Biochemist: The target is an ATPase BadF/BadG/BcrA/BcrD type domain-containing protein from bacteria: MRRAGIDIGSRSIELTIMDGETCEVTERFQAETSIDLASQLRNIQDSYRWDVLVSTGYGRHLSQNILGGETVTEIRAYATSAHHFYSEIELVIDLGGQDTKALLLDPCAGQLLKFEMNDKCSAGTGKFFEMMAATMGLSLDELVAAARRGEKLFEINSTCTVFAESEVISLLTTGASVEDIARAIHESLLSKLVSLLSKVMKADAPSVLFVGGGAKNSTLVALLAEAVCKKIIVPEYPEFFGAYGAALLAKNTL

The starting binder is a nanobody, numbered sequentially: QVQLQESGGGLVQAGGSLRLSCAASGSISDFISMDWDRQAPGKQRELVATIFSSGKTNYADSVKGRFTISRDNAKNTVYLQMNSLKPEDTAVYYCNAFSFSSPLGTASYWGQGTQVTVSS

Folding the sequences together gives this model.
């Protein structure tokens, strides 16, 4: 039996296929979410084979309508995959393009004890980095690399991207370096991640599992580890943890 | 892969001092943090001290004011200066490097440990 999990985000789609007996991941697929999402899903259906499908993410209901199967919430999918791959993990943070989530899990049974989410403030999500990179005329990778070389000299305090853009422009006109501005941009998002984590924090937990596409930002990972004084565990495919959780929950209905 | 070798452990009387060293093989310029952990017989491993790539340090409450973690990047070595040692400090001390892994993600790398014994 082949279990499939698909995570339909506003920015990207992740598909995972697992062996139904071992839960070993056998296939992964990722693509940017198309404007014509229905056609994109049909192409995925033509390209991949599964016996049972679970959909999660923003587009899970459209996916169910086109591909069939069941749906689960993102929170349940992340709790499931986090506990499956990291059985003692208690703290999870997911930095997505359009939302950010923090979870507290019971380390024995993996039950969700508490969660907090930001889906209202783009300055607290991965979209913030994309917009600030565009404002500075940099690729996302260039922004990340610049921030690694920067010093913590400036603050960007705005929760609104328009005001944050104005703050960045002001720093440029005062002669601040690209590296120090990039660092300030990272520190701004970092403070929001730390704030979100604090709402679910368990002080004696030694580690945080950092998932979602935002966990690929190596500068942010290092800054977060220092800010919370915990080891920040980033798996090899951090953006797939929604799809992994959905696949793990995919059950034979017969 | 980071390989770590601890040294400087031994037997010391209460009130004495020791300096532990952790030499890393290869480049450690990209590590996120380095730790000293300890494990006493019959107890769980506990974090003693951390040094981050920025130079910021953090200490367990039980060792604050007595222990100092430091780093020499040119020698790829981390140190733990242990002063005013107590019998309760008796443990195997482990060096840990926390770093990015290839191709993506993070991982911990551990040394084999060095014994510290504090006699009364």
């Amino acid at each position: 039996m082949r279990r499939a999990g698909i995570d339909i985000g506003s920015r990207s789609i992740e598909l995972t296929i697992m062996d139904g007996e071992t839960c070993e991941v056998t296939e992964r697929f990722q693509a940017e979410t198309s404007i014509d999402l229905a056609s994109q899903l049909r192409n995925i259906q033509d390209s991949y084979r599964w016996d049972v499908l679970v959909s999660t993410g923003y587009g899970r209901h459209l996916s169910q309508n086109i591909l069939g199967g069941e749906t689960v919430t993102e929170i349940r999918a992340y709790a499931t995959s986090a506990h499956h791959f990291y059985s003692e993990i208690e703290l999870v943070i997911d930095l997505g393009g359009q939302d950010t989530k923090a979870l507290l899990l019971d380390p024995c049974a993996g039950q969700l004890l508490k969660f907090e989410m930001n889906d209202k403030c783009s300055a607290g999500t991965g979209k913030f980095f994309e917009m600030m990179a565009a404002t500075m005329g940099l690729s996302l990778d260039e922004l990340v690399a610049a921030a690694r070389r920067g010093e913590k000299l400036f603050e960007i305090n705005s929760t609104c991207t328009v005001f944050a853009e104005s703050e960045v422009i002001s720093l440029l006109t005062t002669g601040a370096s690209v590296e120090d501005i990039a660092r300030a941009i990272h520190e701004s998002l970092l403070s929001k991640l730390v704030s979100l984590l604090s709402k679910v924090m368990k002080a004696d937990a030694p580690s945080v599992l950092f998932v979602g596409g935002g966990a690929k930002n190596s500068t942010l990972v290092a800054l977060l580890a220092e800010a919370v004084c915990k080891k920040i565990i980033v798996p090899e495919y951090p953006e797939f943890f929604g799809a992994y959780g959905a696949a793990l929950l995919a059950k034979n209905t017969l | 892969q980071v390989q770590l070798q601890e040294s400087g452990g031994g037997l010391v009387q209460a009130g004495g001092s020791l300096r532990l060293s952790c030499a890393a093989s290869g480049s450690i310029s990209d590590f996120i943090s380095m730790d000293w952990d300890r494990q006493a017989p019959g107890k769980q491993r506990e974090l003693v001290a951390t040094i981050f790539s920025s130079g910021k340090t953090n200490y367990a409450d039980s060792v604050k004011g007595r222990f100092t973690i430091s780093r020499d990047n040119a020698k790829n070595t981390v140190y733990l200066q242990m002063n005013s040692l107590k019998p309760e400090d008796t443990a195997v001390y482990y060096c840990n490097a926390f770093s990015f892994s290839s191709p993506l993600g993070t991982a911990s790398y551990w040394g084999q440990g060095t014994q510290v014994t504090v006699s009364s």

Structural biologist: Every structure and binding outcome here is predicted by computation rather than measured.

Biochemist: The first trial mutates the binder with N96L and F98Y. Would that beat the starting sequence?

Structural biologist: Probably not; it is predicted to fall far short. In the binder's CDR3, N96 hydrogen-bonds to target K231, while F98 lies against K231 and I232. Leucine cannot make that bond, which may matter, but the variant has no reliable pose to inspect.

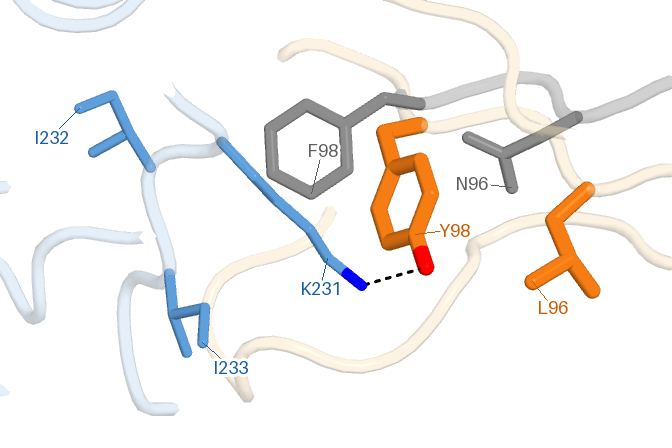
Binder mutations N96L and F98Y near target K231, I232 and I233, with old side chains gray, new ones orange and target residues blue. Dashes in these pictures mark polar contacts in a single prediction; the description keeps to bonds found in a majority of the models.

Biochemist: Are K56Y and P103Y together enhancing, neutral or detrimental?

Structural biologist: Strongly detrimental to predicted affinity. K56 in CDR2 touches target E226 and hydrogen-bonds to its backbone. The variant docks differently, with Y56 against target L138 and V178, although CDR3's Y103 touches E236 as the proline does. Losing a positive charge beside a glutamate may contribute.

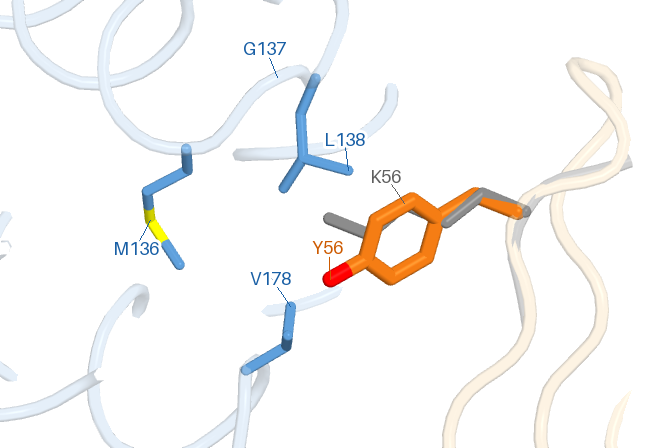
K56Y near target M136, G137, L138 and V178, with the old binder laid onto the new pose.

Biochemist: Do F52K and F100M make a poorer binder?

Structural biologist: Yes, far poorer in the prediction, with no dependable pose. F52 in CDR2 covers target A225, E226 and C229, and F100 in CDR3 rests on S218 and V221. Flexible chains probably replace those flat rings badly, though either mutation could be responsible.

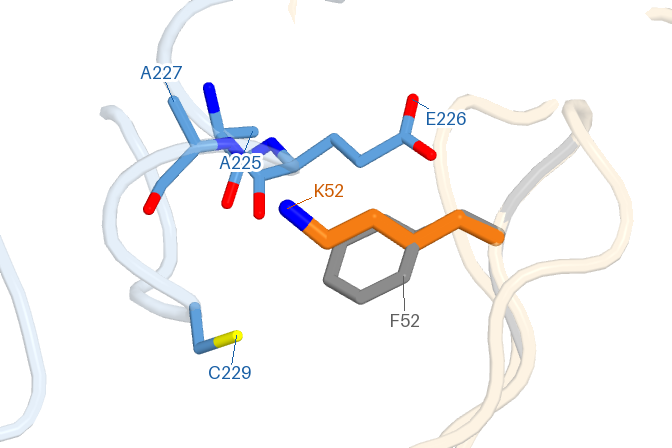
F52K near target A225, E226, A227 and C229, with the variant laid onto the earlier pose.

Biochemist: Imagine the parent sequence with only F52L and S54R changed. How would affinity compare?

Structural biologist: Expected affinity is much lower, and the binder's placement is uncertain. Leucine offers the target's A225 patch less surface than phenylalanine. Nearby, arginine replaces a small serine that hydrogen-bonds to target E226, so crowding is also possible.

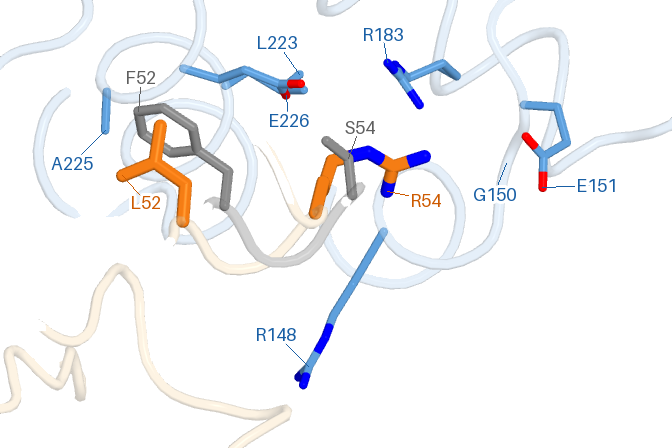
F52L and S54R near target R148, R183, A225 and E226.

Biochemist: Would a variant with D35N and P103L outdo the parent sequence?

Structural biologist: Probably not; its modelled binding is far weaker. D35 in CDR1 forms a salt bridge with target K231, whereas neutral N35 finds no lasting partner. L103 only grazes target E236. Binder N96 also loses its bond to K231, and L104 leaves K216 and E236. F100 gains contact with target K216 and V234, apparently without compensating.

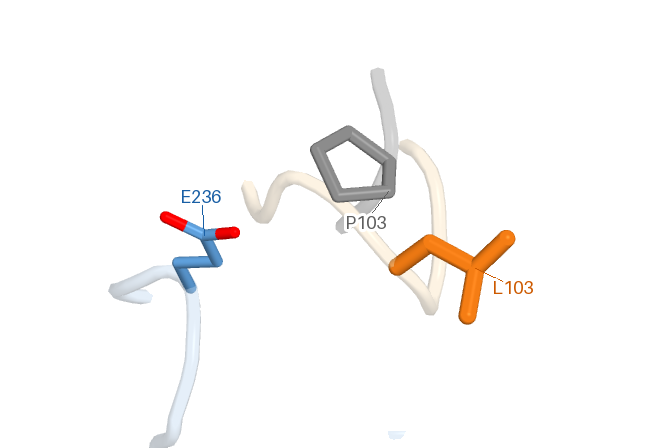
P103L beside target E236.

Biochemist: How would you classify I32L with F52Q?

Structural biologist: Predicted to be very detrimental, with no trustworthy pose. I32 in CDR1 sits against target A222. Leucine changes the shape there, while glutamine puts a polar group on the largely nonpolar patch under F52. Either could spoil the fit against this helix.

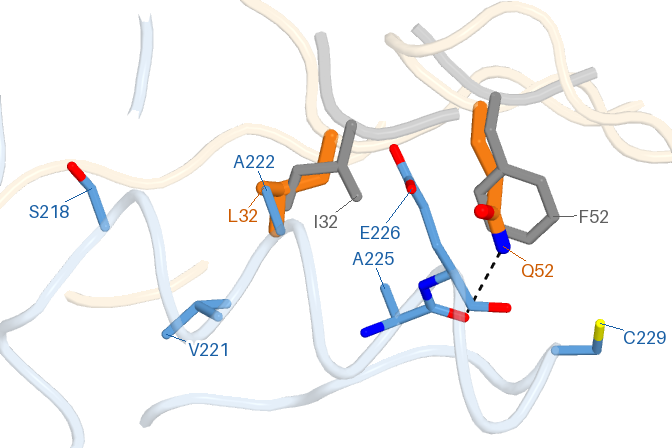
I32L and F52Q near target A222, A225, E226 and C229.

Biochemist: Is the S54K, L104Y variant poorer than the parent sequence?

Structural biologist: No, it is predicted to be about equivalent. K54 trades the bond to target E226 for one to the R148 backbone, but approaches positively charged R183. In CDR3, L104 touches target K216, E236 and P238; tyrosine keeps only K216. Binder I32 also leaves A222. Those contacts seem to have some room to vary.

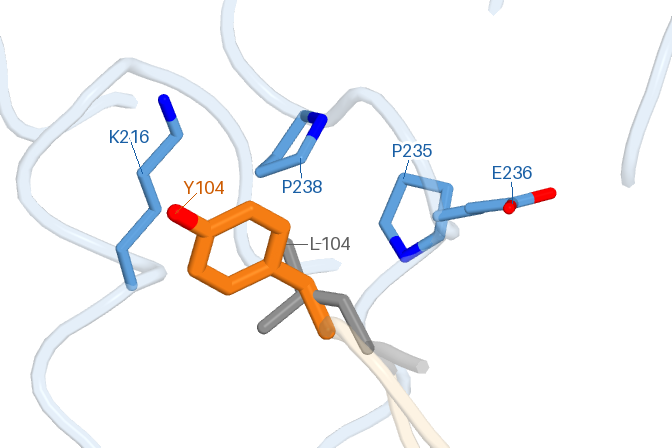
L104Y near target K216, P235, E236 and P238.

Biochemist: And how would affinity compare with F100L and L104F?

Structural biologist: The computed affinity is much lower. Yet L100 still meets target S218 and V221, and F104 still meets K216, E236 and P238. Only binder P103's contact with E236 disappears, so the contacts don't explain a drop this large.

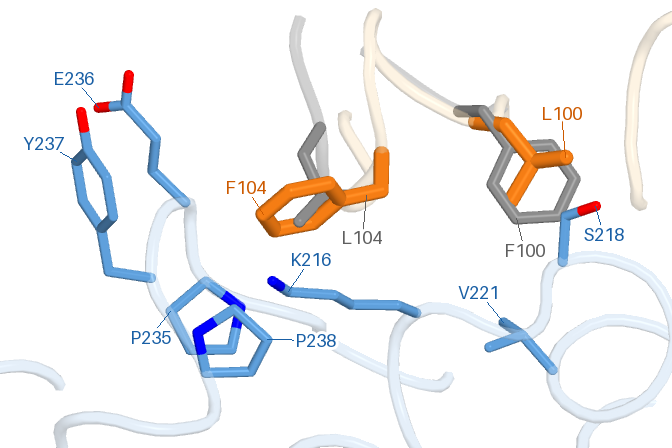
F100L and L104F near target K216, S218, V221, E236 and P238.

Biochemist: Suppose L104F comes with F98I instead. Would that beat the parent sequence?

Structural biologist: Probably not; they are predicted to be even. I98 leaves target K231 and just brushes I232, and F104 retains only K216. Meanwhile, binder D35 lies against K231 and D37 gains a salt bridge to it, perhaps compensating. Since L104F is tolerated here, F100L is the likelier cause of the previous drop.

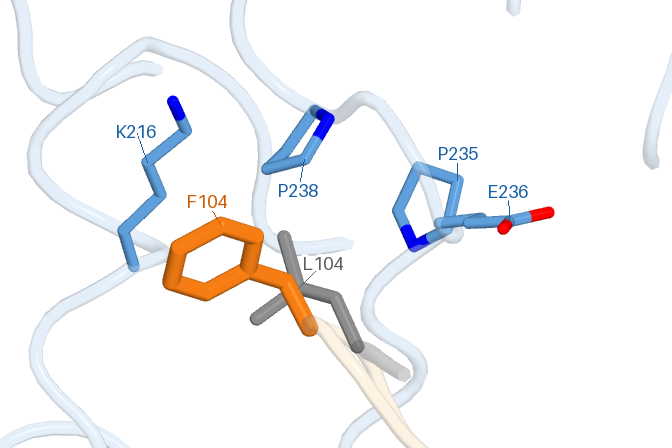
L104F near target K216, P235, E236 and P238.

Biochemist: What is the effect of F52W with T106S?

Structural biologist: Severely detrimental, according to the prediction, and no convincing pose emerges. T106 in CDR3 hydrogen-bonds to the backbone of target I232 and V234, and nestles against V234. Serine keeps the hydroxyl but lacks the methyl group, while tryptophan may be too bulky at binder position 52. Their effects can't be separated.

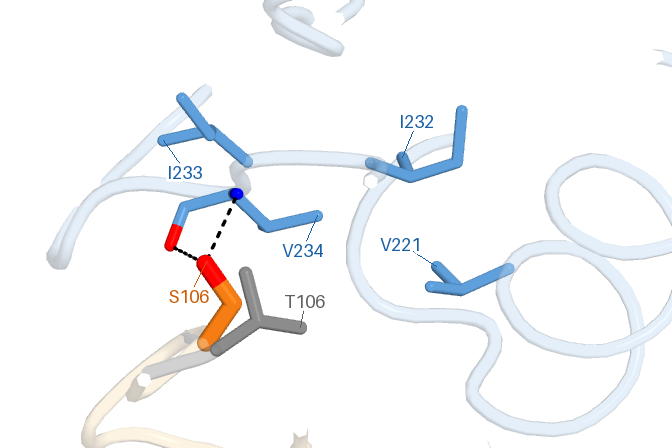
T106S near target V221, I232, I233 and V234.

Biochemist: Do D35H and F100G give a poorer binder?

Structural biologist: Yes, a far poorer one is predicted, without a settled pose. Histidine removes the negative charge facing target K231. Glycine removes the whole side chain over S218 and V221 and probably loosens the loop.

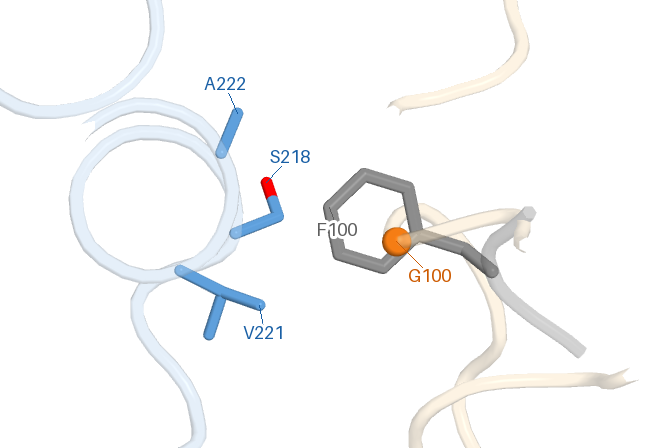
F100G near target S218, V221 and A222.

Biochemist: Imagine F100Y with L104R. How would that compare?

Structural biologist: Predicted affinity is higher, and this becomes the parent sequence. Y100 keeps target S218 and V221, adds K216 and V234, and hydrogen-bonds to the A215 backbone. Tyrosine plausibly suits this spot because it preserves the ring and adds a donor. R104 trades leucine's side-chain contacts for a main-chain hydrogen bond with target E236. Binder N58 loses C229 and P103 loses E236. The gain belongs to the pair.

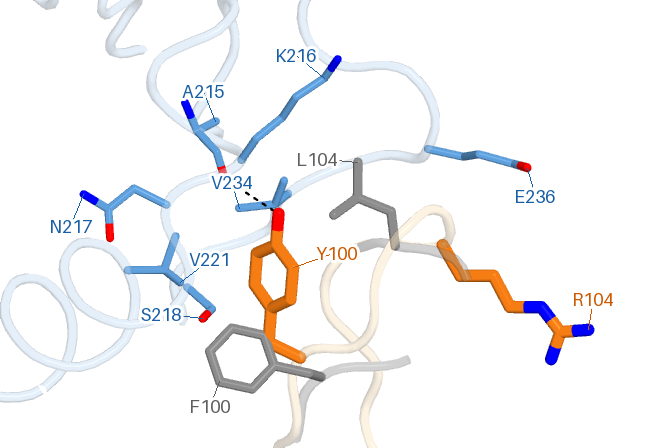
F100Y and L104R near target A215, K216, S218, V221, V234 and E236.

Biochemist: Would adding F31L and S99L beat that new parent sequence?

Structural biologist: Most likely, yes; predicted binding improves, and both carry forward. Neither F31 in CDR1 nor S99 in CDR3 holds a consistent target contact. L31 now hydrogen-bonds through its backbone to target R148, while L99 still has no regular partner. The mutations may act through loop shape, but neither is tested alone.

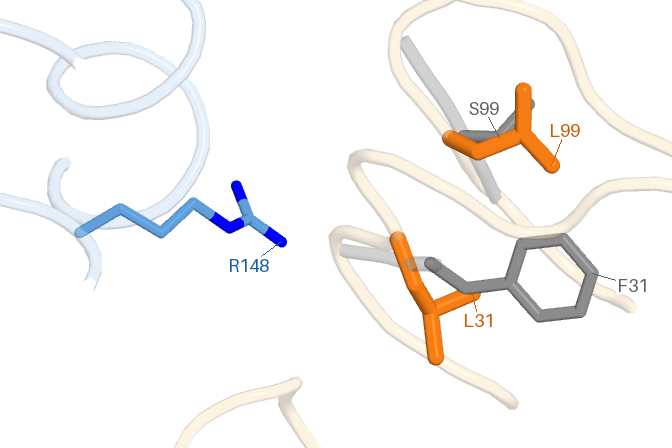
F31L and S99L, with target R148.

Biochemist: Are F52Y and S108D enhancing, neutral or detrimental?

Structural biologist: Heavily detrimental in the model. The pose shifts, and Y52 loses phenylalanine's hold on target A225, E226 and C229. Position 108 in CDR3 has no stable target contact before or after, so any effect of its new charge is probably indirect.

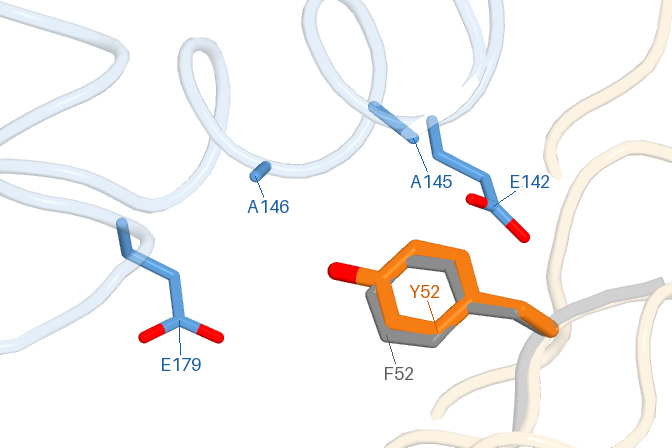
F52Y near target E142, A145, A146 and E179, with the old binder laid onto the new pose.

Biochemist: Is F52Y with F98Y poorer than the parent sequence?

Structural biologist: No, predicted binding is about equivalent, so the parent sequence stays. Y52 keeps target A225 and E226 but loses C229. Y98 keeps K231 and I232 and adds a hydrogen bond to the I232 backbone. That may offset the loss of binder T106's bond there, and of the D35 and N96 links to K231. Both tyrosines can thus be tolerated, casting suspicion on their earlier partners, S108D and N96L.

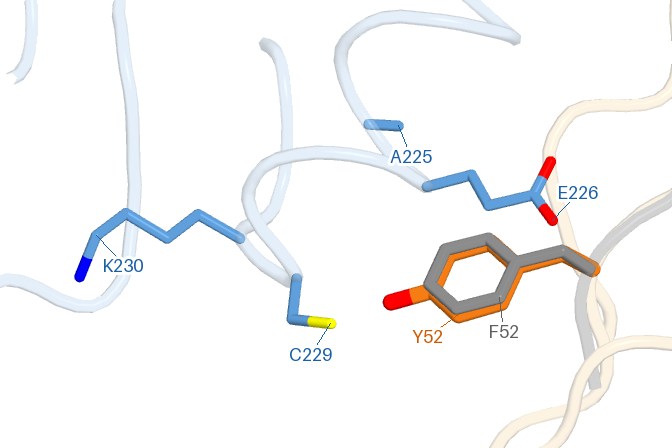
F52Y near target A225, E226, C229 and K230.

Biochemist: Which design is best overall?

Structural biologist: The one carrying F31L, S99L, F100Y and L104R: QVQLQESGGGLVQAGGSLRLSCAASGSISDLISMDWDRQAPGKQRELVATIFSSGKTNYADSVKGRFTISRDNAKNTVYLQMNSLKPEDTAVYYCNAFLYSSPRGTASYWGQGTQVTVSS

It is predicted to bind far better than the start, with a confidently modelled interface that includes a salt bridge from binder D30 to target R148.

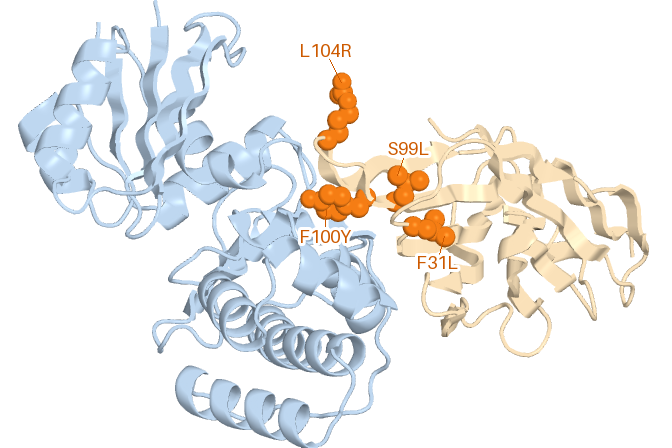
The final complex, with the target pale blue, the binder pale orange and side chains that differ from the start as orange spheres.

Biochemist: So what does this target want from a binder?

Structural biologist: The predictions favor aromatic rings at two binder positions: phenylalanine at 52, over target A225, E226 and C229, and tyrosine at 100, over S218 and V221 and reaching the A215 backbone. They favor keeping D35 and N96 as polar partners for target K231, F98 beside them, and T106 bonded along the I232–V234 backbone, although some of these contacts can be traded. Binder D30 and L31 engage R148, I32 covers A222, and S54 and K56 meet E226. Position 104 accepts varied large side chains, with arginine in the best design.

Avoid nonaromatic residues at 52 or 100, tryptophan at 52, and removing the charge at 35. All appear only in variants predicted to be much weaker, though always alongside a second mutation.